# An antibody Fv against a bacterial lipoprotein

An arginine on a strand of the target reaches toward glutamates of the antibody's light chain. Beside it lie a small hydrophobic patch, a lysine-bearing loop and helices of mixed charge. The target is a lipoprotein from Alphaproteobacteria. All structures here are computed, so every effect on binding is a prediction rather than a measurement.

Target sequence: MADAASAAGAQMPEAGDEAPFDPKYQGIETRLLDGDLVSFNVRMRGARTGEDVSRYAECAAAQYTLIRGYGFARHVRTKVAETGGLWQADAVYTISESLPKGFKTIDAEVTTAACVESGIPTV

Starting Fv: VH: QVQLVQSGAEVKKPGASVKVSCKASGYTFLEYYIEWVRQAPRQGLEWMGEIFPSPGGTRLNQKFKDRVTMTRDTSTSTVYMELSSLRSEDTAVYYCARNAIGIRMAYWGQGTLVTVSS VL: DIVMTQTPLSLSVTPGQPASISCRSSQSVLDEFGIPQLYWYLHKPGQPPQLLIYEDSNRASGVPDRFSGSGSGTDFTLKISRVEAEDVGVYYCMQSTEDSATFGGGTKVEIK

Backbone model:
Amino acid sequence: MADAASAAGAQMPEAGDEAPFDPKYQGIETRLLDGDLVSFNVRMRGARTGEDVSRYAECAAAQYTLIRGYGFARHVRTKVAETGGLWQADAVYTISESLPKGFKTIDAEVTTAACVESGIPTV
Amino acid sequence: QVQLVQSGAEVKKPGASVKVSCKASGYTFLEYYIEWVRQAPRQGLEWMGEIFPSPGGTRLNQKFKDRVTMTRDTSTSTVYMELSSLRSEDTAVYYCARNAIGIRMAYWGQGTLVTVSS
Amino acid sequence: DIVMTQTPLSLSVTPGQPASISCRSSQSVLDEFGIPQLYWYLHKPGQPPQLLIYEDSNRASGVPDRFSGSGSGTDFTLKISRVEAEDVGVYYCMQSTEDSATFGGGTKVEIK
């Protein structure tokens, strides 16, 4: 079980004897659900916390939103699991033409650009 | 290593204005919005409003909307909260806070004490 | 206007004993997906508020598992299974909407 609030831990890795942060992003599976809901299932190794894999799913959602011709997505939930070093996230977002702004809303252009700059695959 | 570093304590007279800054680092500034919360002495937490650094829009608590202005400077990754027409009951510690993915007010600045006294 | 009511106003707890804090909203805090938008924060003296619980029952990163949240659409509880000295402070529930956030009045937790 990982904690989405562990975004605070995204300030790691710290310097020291530890190897550098070396994420291995291992794919995105997108599924359309009922209504305007979309599921993003992502897998990675080398995550420091569940925040890294949740971020990967967010990047997928942002790019998918742009592909659909929209500017914003709204986060519904993200579930994270880790087994034997493999981190998985199942993130659900709504993608629609007129999502309101708010703390659950991501700006797809801004987020996609940040993901690219950070080296996080979006597709 | 999200960090929100706020400006220092201020002492103001009634009727004056105060402008508190919140400098963000450790993330892409335009990606996340910033909220402001205050706490008066011996009182609870009170939400004041939020600003989206892109495009700069705000949503404000109706209690403060005529006296509060929130702005940002994208070149310095800094948001500002300005409260005008200060009253003694505006004496409080003012905090900025940033959201996380789907989570409100996950990261907080250190707080700025504003004292309003005659 | 959502009103958030916390009880008790204060608790004095022997170290190692459990504590329970209640929060009631004047209306449902469920969002359109049925997810309770209910948060718990701890405000320790001299520190900024710290997120403990989001969406009723999810612990924030770094929060010990002695903290747990539960509830329904209007009635919520924060439990501390064994209170430690570092848990002293004022606990706030908060409801969240797109246009606002409303904190409860707070519950002060002290050590006996």
């Amino acid at each position: 079980m990982a904690d989405a609030a562990s975004a605070a831990g995204a300030q790691m890795p710290e310097a020291g004897d530890e190897a550098p942060f070396d994420p291995k992003y291992q794919g995105i599976e997108t599924r359309l659900l009922d209504g305007d809901l979309v599921s993003f299932n992502v897998r990675m190794r080398g995550a420091r916390t569940g925040e890294d894999v949740s971020r990967y799913a967010e990047c997928a959602a942002a790019q998918y939103t742009l592909i659909r011709g929209y500017g914003f997505a709204r986060h519904v939930r993200t579930k994270v699991a880790e087994t034997g070093g493999l981190w998985q996230a199942d993130a659900v977002y709504t993608i629609s033409e007129s999502l309101p702004k708010g703390f659950k809303t991501i700006d797809a252009e801004v987020t996609t650009a940040a993901c690219v700059e950070s080296g996080i695959p979006t597709v | 290593q999200v960090q929100l570093v706020q400006s220092g304590a201020e002492v103001k007279k009634p009727g004056a204005s105060v402008k508190v800054s919140c400098k963000a680092s450790g993330y892409t500034f335009l990606e996340y919005y910033i909220e402001w919360v205050r706490q008066a002495p011996r009182q609870g937490l009170e939400w004041m409003g939020e600003i989206f650094p892109s495009p700069g829009g705000t949503r404000l608590n109706q209690k403060f909307k005529d006296r509060v202005t929130m702005t940002r400077d994208t070149s310095t990754s800094t948001v500002y909260m300005e409260l005008s027409s200060l009253r003694s009951e505006d004496t409080a510690v003012y905090y900025c806070a940033r959201n996380a993915i789907g989570i409100r007010m996950a990261y907080w600045g250190q707080g700025t004490l504003v004292t309003v006294s005659s | 206007d959502i009103v958030m009511t916390q009880t008790p106003l204060s608790l004095s707890v022997t170290p190692g004993q459990p504590a329970s804090i209640s929060c009631r909203s004047s209306q449902s805090v469920l969002d359109e997906f049925g997810i309770p938008q209910l948060y718990w924060y701890l405000h320790k003296p001299g520190q900024p508020p710290q997120l403990l619980i989001y969406e009723d029952s999810n612990r924030a990163s770094g929060v010990p598992d002695r903290f747990s949240g539960s509830g329904s659409g209007t009635d919520f509880t924060l439990k501390i299974s064994r209170v430690e000295a570092e848990d002293v402070g004022v606990y706030y529930c908060m409801q969240s909407t797109e246009d606002s956030a409303t904190f409860g009045g707070g519950t002060k937790v002290e050590i006996k």

Numbering is sequential along each chain, not by an antibody scheme, and binder residues are marked VH or VL. The arginine is target R74, paired with VL E32 and VL E98. Each variant is made from the reference, the best design so far, and compared with it.

## The heavy chain at the helices

VH E31N/P55S alters CDR-H1 and CDR-H2. VH E31 forms a salt bridge with target R55 and rests against V110 and T111, but also lies near the like charge of target E58. VH P55 has no lasting contact. Predicted binding is about the same, and the starting design remains the reference. The pose shifts, and VH N31 only grazes target V110, T111 and A114. Losing an attraction and a repulsion together may roughly balance out.

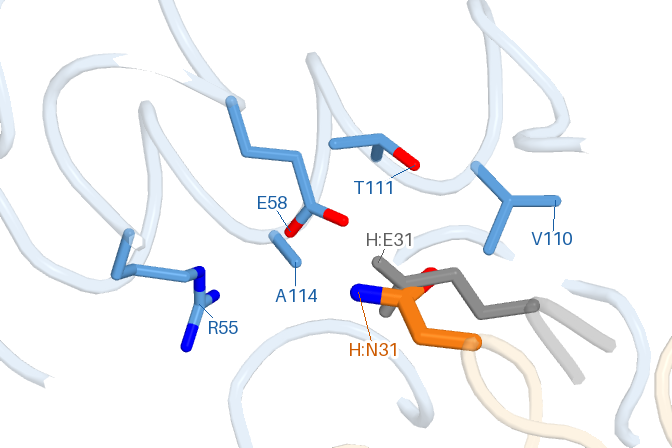
VH E31N, old side chain gray and new orange, with target R55, E58, V110, T111 and A114 in blue. Dashes in these pictures mark polar contacts in a single prediction; a bond that most other predictions lack is treated as absent in the text.

VH I101V trims a CDR-H3 side chain that lies against target S54 and E58. The variant is predicted to bind about as tightly and is not kept. Valine touches target E58 and H75, so the smaller branched residue seems to serve equally well.

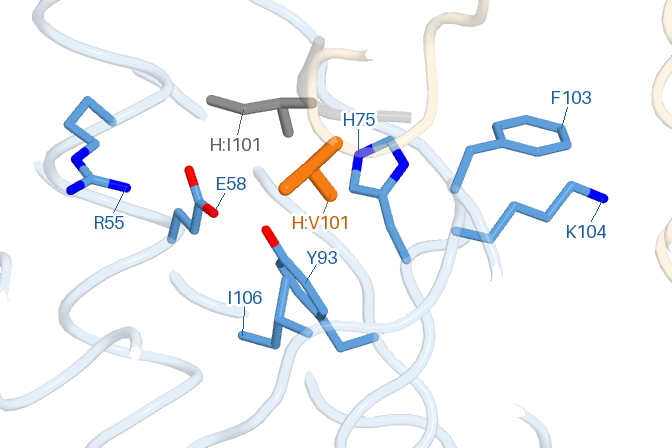
VH I101V near target R55, E58, H75 and Y93.

## The light chain at the strands and loop

VH A100V comes with VL F33L. The alanine has no steady partner, while the CDR-L1 phenylalanine covers target V76 and T94. This variant is predicted to bind much more weakly. No reliable pose emerges, so contacts cannot explain the loss. Crowding within CDR-H3 and removal of the aromatic ring are both possible causes.

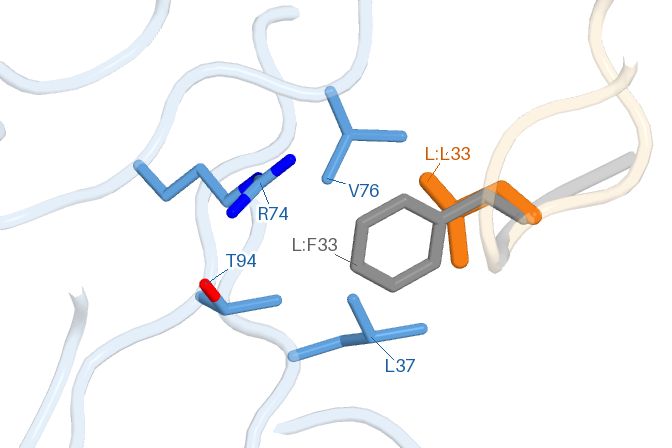
VL F33L, laid onto the reference pose, with target L37, R74, V76 and T94.

VL D31E lengthens the acid that forms a salt bridge with target K104. The Fv is predicted to bind more weakly. In a shifted pose, the glutamate hardly reaches the lysine, which pairs with VL E55 instead. Because the charge is unchanged, the likely problem is the placement of the carboxylate.

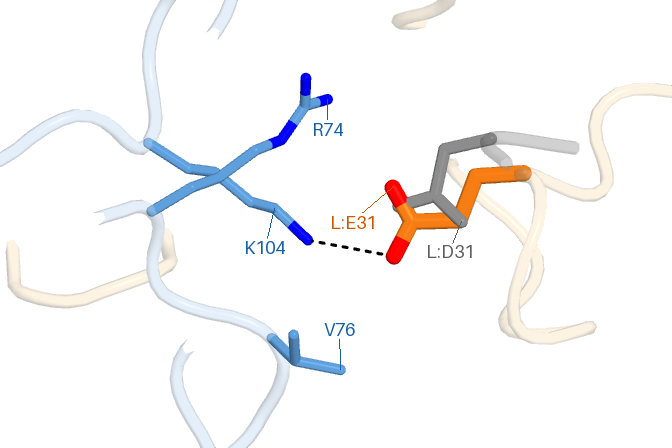
VL D31E with target R74, V76 and K104.

In CDR-L3, VL E98Y replaces a salt-bridge partner of target R74 with a neutral ring. The result is predicted to bind more weakly. Tyrosine finds no stable contact and the pose moves, suggesting that the ion pair helps hold the light chain in place.

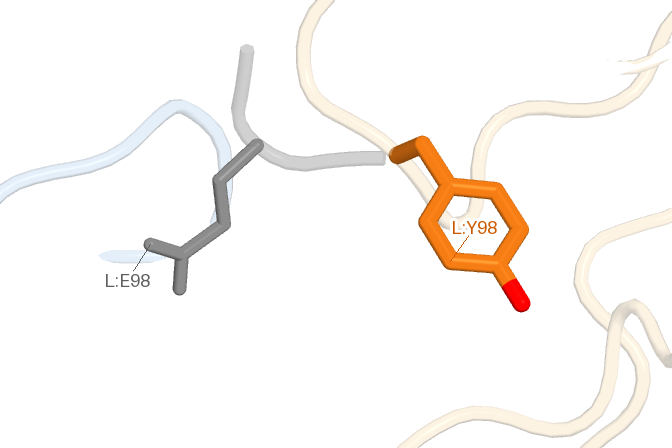
VL E98Y, with the old binder laid onto the new pose and no target residue close enough to draw.

## The rim and the hydrophobic patches

VH L30Y enlarges a CDR-H1 residue that only brushes target V110. This variant is predicted to bind more weakly. Tyrosine does settle against that valine, but the pose shifts, VH E31 leaves target T111, and VH Y32 loses its hydrogen bond to target R55. The local gain probably costs more elsewhere than it returns.

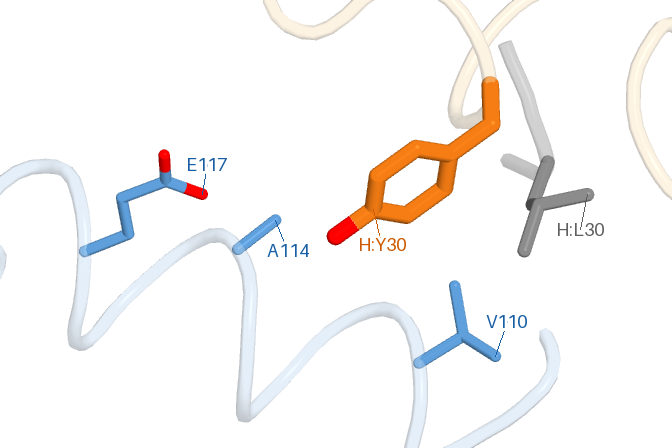
VH L30Y with target V110, A114 and E117.

VL Y54F removes the hydroxyl from a framework tyrosine that touches target A4. Predicted binding hardly changes, and the reference stays. The pose shifts and phenylalanine has no persistent partner, which suggests that this contact near the target's N-terminus contributes little.

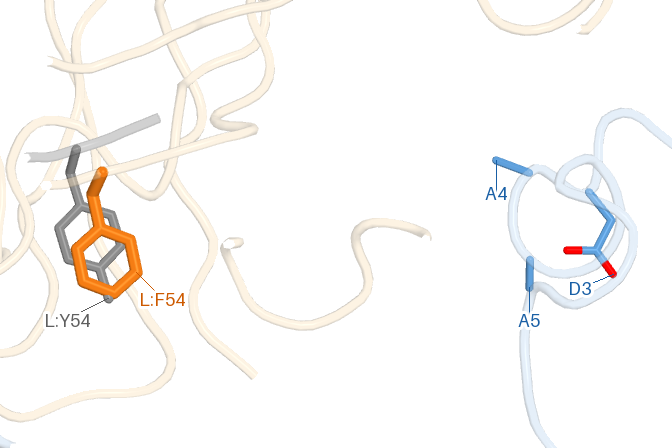
VL Y54F with target D3, A4 and A5.

VL F33L/Y54W changes both the ring on target V76 and T94 and the ring on target A4. With this pair, the Fv is predicted to bind far more weakly. Leucine retains only target V76, tryptophan makes no steady contact, and the bridge from VL D31 to target K104 disappears. Both variants containing VL F33L suffer large losses, making it the natural suspect, although neither isolates it.

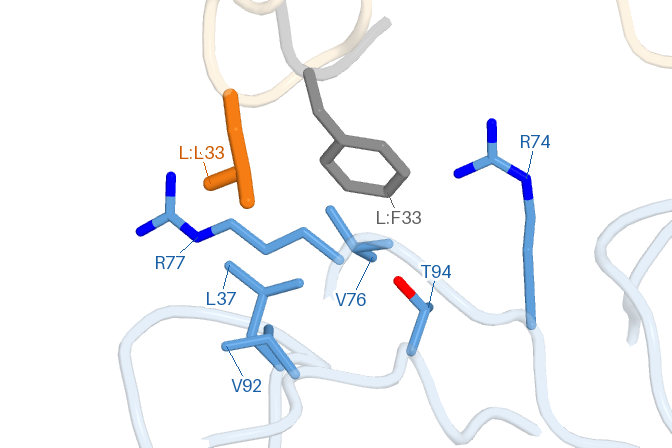
VL F33L with target L37, R74, V76 and T94.

## Around target E58

VH E31V puts a small hydrophobic residue in place of the glutamate that bridges to target R55, touches V110 and T111, and sits close to E58. The variant is predicted to bind more tightly and becomes the reference. Valine makes only light contact with target E58, V110, T111 and A114, and VH Y32 loses its hydrogen bond to target R55.

Relief of charge repulsion is a plausible reason, but asparagine also removes the charge and, alongside VH P55S, brings no gain. Valine may better suit the partly nonpolar helix surface, since it has no polar side-chain group to strip of water.

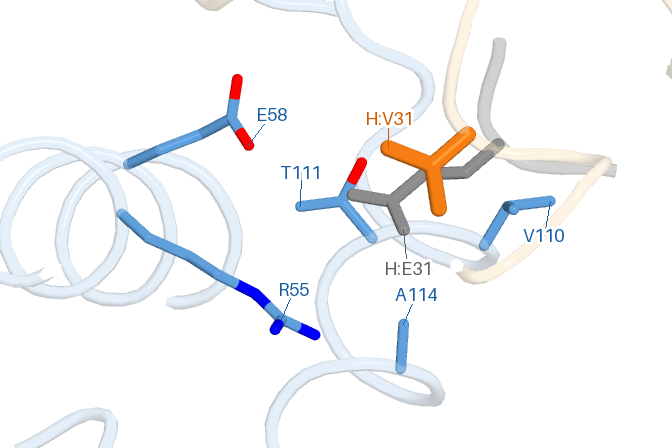
VH E31V with target R55, E58, V110, T111 and A114.

VH I101K introduces a positive charge where isoleucine now lies against target S54, R55 and E58. The variant is predicted to bind much more weakly. Its pose is too uncertain to read contacts from. A long, charged side chain may fit poorly into a spot suited to compact packing, especially beside target R55.

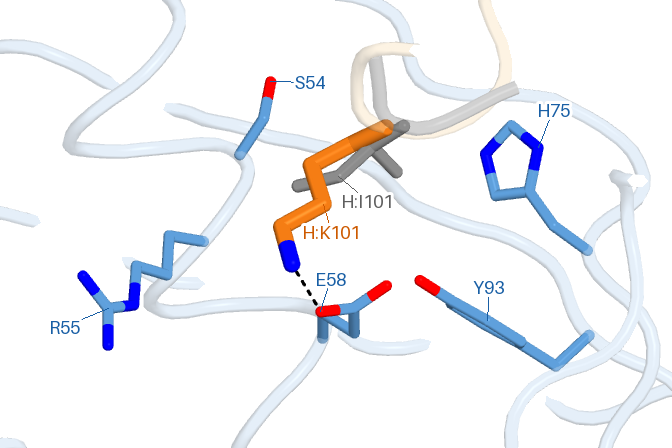
VH I101K with target S54, R55, E58, H75 and Y93.

## CDR-H2, CDR-H3 and the light-chain loops

VH P55R replaces the CDR-H2 proline, which has no regular contact with the target. Predicted to bind more tightly, this variant becomes the reference, carrying VH E31V with it. Arginine lies against target F72, and the shifted pose brings VH F52 to target D107, VH S54 to target V110, and VH R98 into a salt bridge with target E51.

That bridge also appears in losing variants, so it is unlikely to explain the gain alone. Since the earlier serine variant gives no improvement, reach and positive charge near target D107 may matter more than simply removing proline.

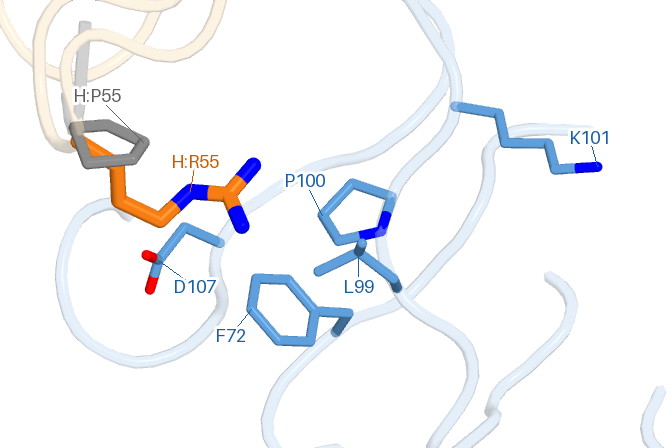
VH P55R with target F72, P100, K101 and D107.

VH I101V is now combined with VL P36T. The isoleucine touches target S54, R55, E58 and H75, whereas the proline has no steady partner. The combination is predicted to bind more tightly, and both replacements enter the reference. Valine rests on target S54 and E58, and threonine makes no lasting contact. Elsewhere, VH Y32 gains packing with target E58, VH F52 with target P100, and VL F33 with target R74.

VH I101V alone is neutral in the starting design. The benefit could therefore come from threonine letting CDR-L1 settle, from valine suiting the newer pose, or from both.

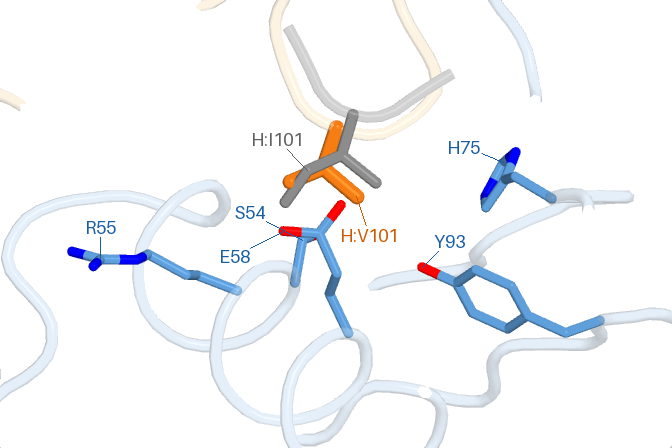
VH I101V with target S54, R55, E58, H75 and Y93.

VH F52L and VL I35V shrink a residue on target P100 and D107 and another on target R77, respectively. Predicted binding stays level, and neither is adopted. Leucine keeps target P100 but loses D107, while valine still reaches target R77. Both positions seem to tolerate smaller hydrophobic residues, perhaps helped by renewed contact between VH R55 and target F72.

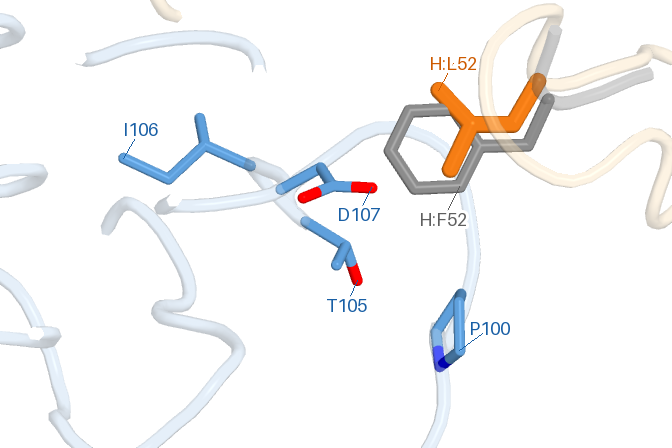
VH F52L with target P100, T105, I106 and D107.

VL S61G removes a CDR-L2 side chain that just skims target T49. The variant is predicted to bind much like the reference, which is retained. Glycine has no stable contact, and the serine's marginal one was probably worth little.

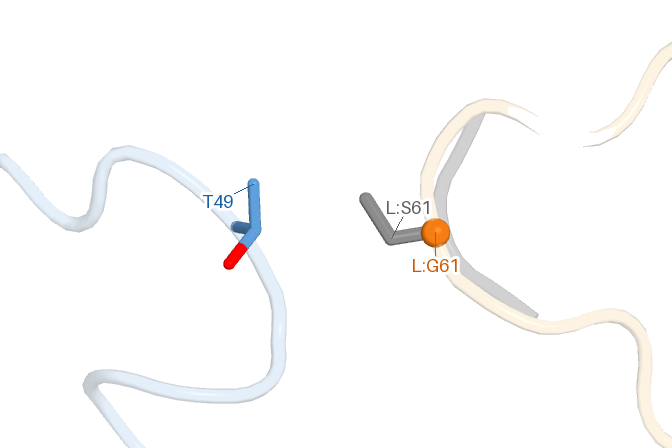
VL S61G with target T49.

VH G102H adds a ring where glycine scarcely meets target H75. There is no clear change in predicted binding, so glycine stays. Histidine fits against target H75 and T78, but the added packing may be offset by the cost of burying a polar ring or restricting the loop's backbone.

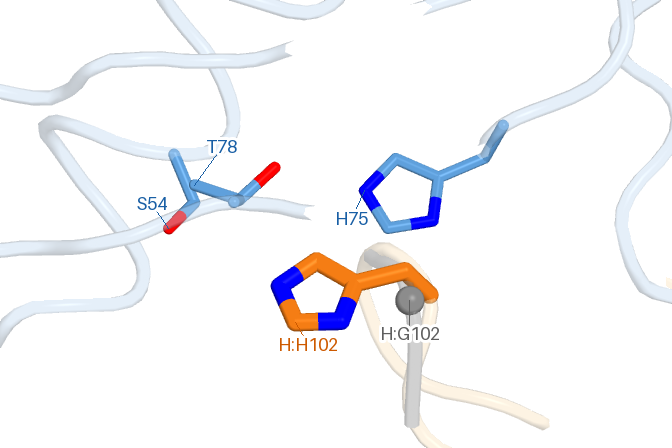
VH G102H with target S54, H75 and T78.

## The acidic residues facing the heavy chain

VH V101K places lysine where valine contacts target S54 and E58. This Fv is predicted to bind far more weakly. Lysine does form a salt bridge with target E58, but VH Y32 loses both its hydrogen bond and its packing with that glutamate, and VH F52 leaves target P100. The new ion pair probably cannot repay the cost of burying a charge and displacing neighbors, consistent with the earlier lysine here.

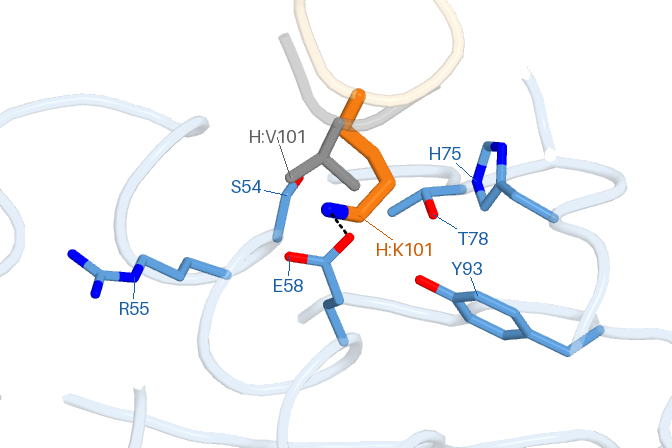
VH V101K with target S54, R55, E58 and H75.

VH R55K exchanges the arginine, which in the current reference forms a salt bridge with target D107, for another basic residue. The variant is predicted to bind about equally well, and arginine is kept. Lysine makes the same bridge, suggesting that a long, positive side chain matters more than the guanidinium group itself.

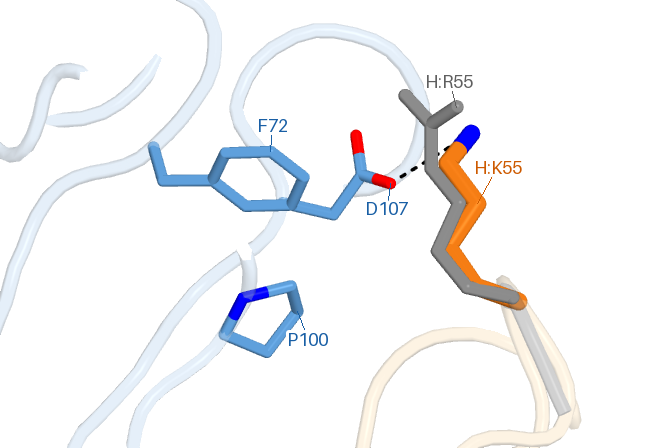
VH R55K with target F72, P100 and D107.

## The whole interface

The best design carries VH E31V/P55R/I101V and VL P36T, and it is predicted to bind much more tightly than the starting Fv.

Its sequence: VH: QVQLVQSGAEVKKPGASVKVSCKASGYTFLVYYIEWVRQAPRQGLEWMGEIFPSRGGTRLNQKFKDRVTMTRDTSTSTVYMELSSLRSEDTAVYYCARNAVGIRMAYWGQGTLVTVSS VL: DIVMTQTPLSLSVTPGQPASISCRSSQSVLDEFGITQLYWYLHKPGQPPQLLIYEDSNRASGVPDRFSGSGSGTDFTLKISRVEAEDVGVYYCMQSTEDSATFGGGTKVEIK

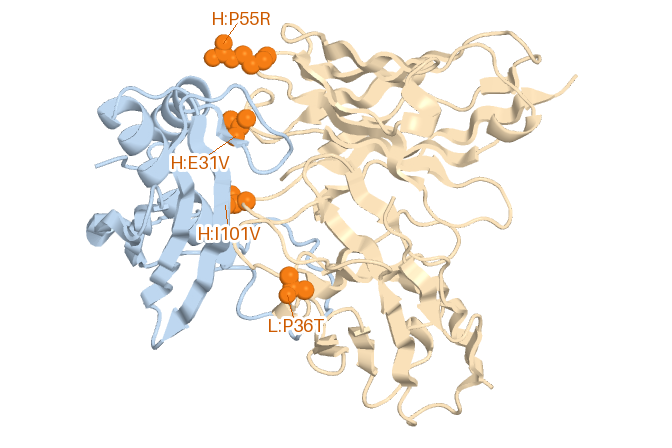
The final complex, target pale blue and binder pale orange, with side chains that differ from the start as orange spheres.

On the light chain, the predictions favor acids placed to meet the target's basic residues: VL E32 and VL E98 at target R74, and the short VL D31 at target K104. They also appear to favor an aromatic ring at VL 33, spread over target L37, R74, V76 and T94, though that evidence comes from paired replacements. Threonine at VL 36 may help indirectly.

On the heavy chain, they favor a small nonpolar residue at VH 31, a compact branched one at VH 101 against target S54 and E58, and a long basic one at VH 55 near target D107. In the final model, these are supported by VH Y32 on target E58, VH Y33 on target G102 and F103, VH S54 on target D107, and VH R98 and VH Y107 on target E51.

The predictions argue against an acid at VH 31, lysine at VH 101, a bulky ring at VH 30, a longer acid at VL 31 and tyrosine in place of the acid at VL 98. A new contact is expected to help only when it outweighs what it disturbs nearby.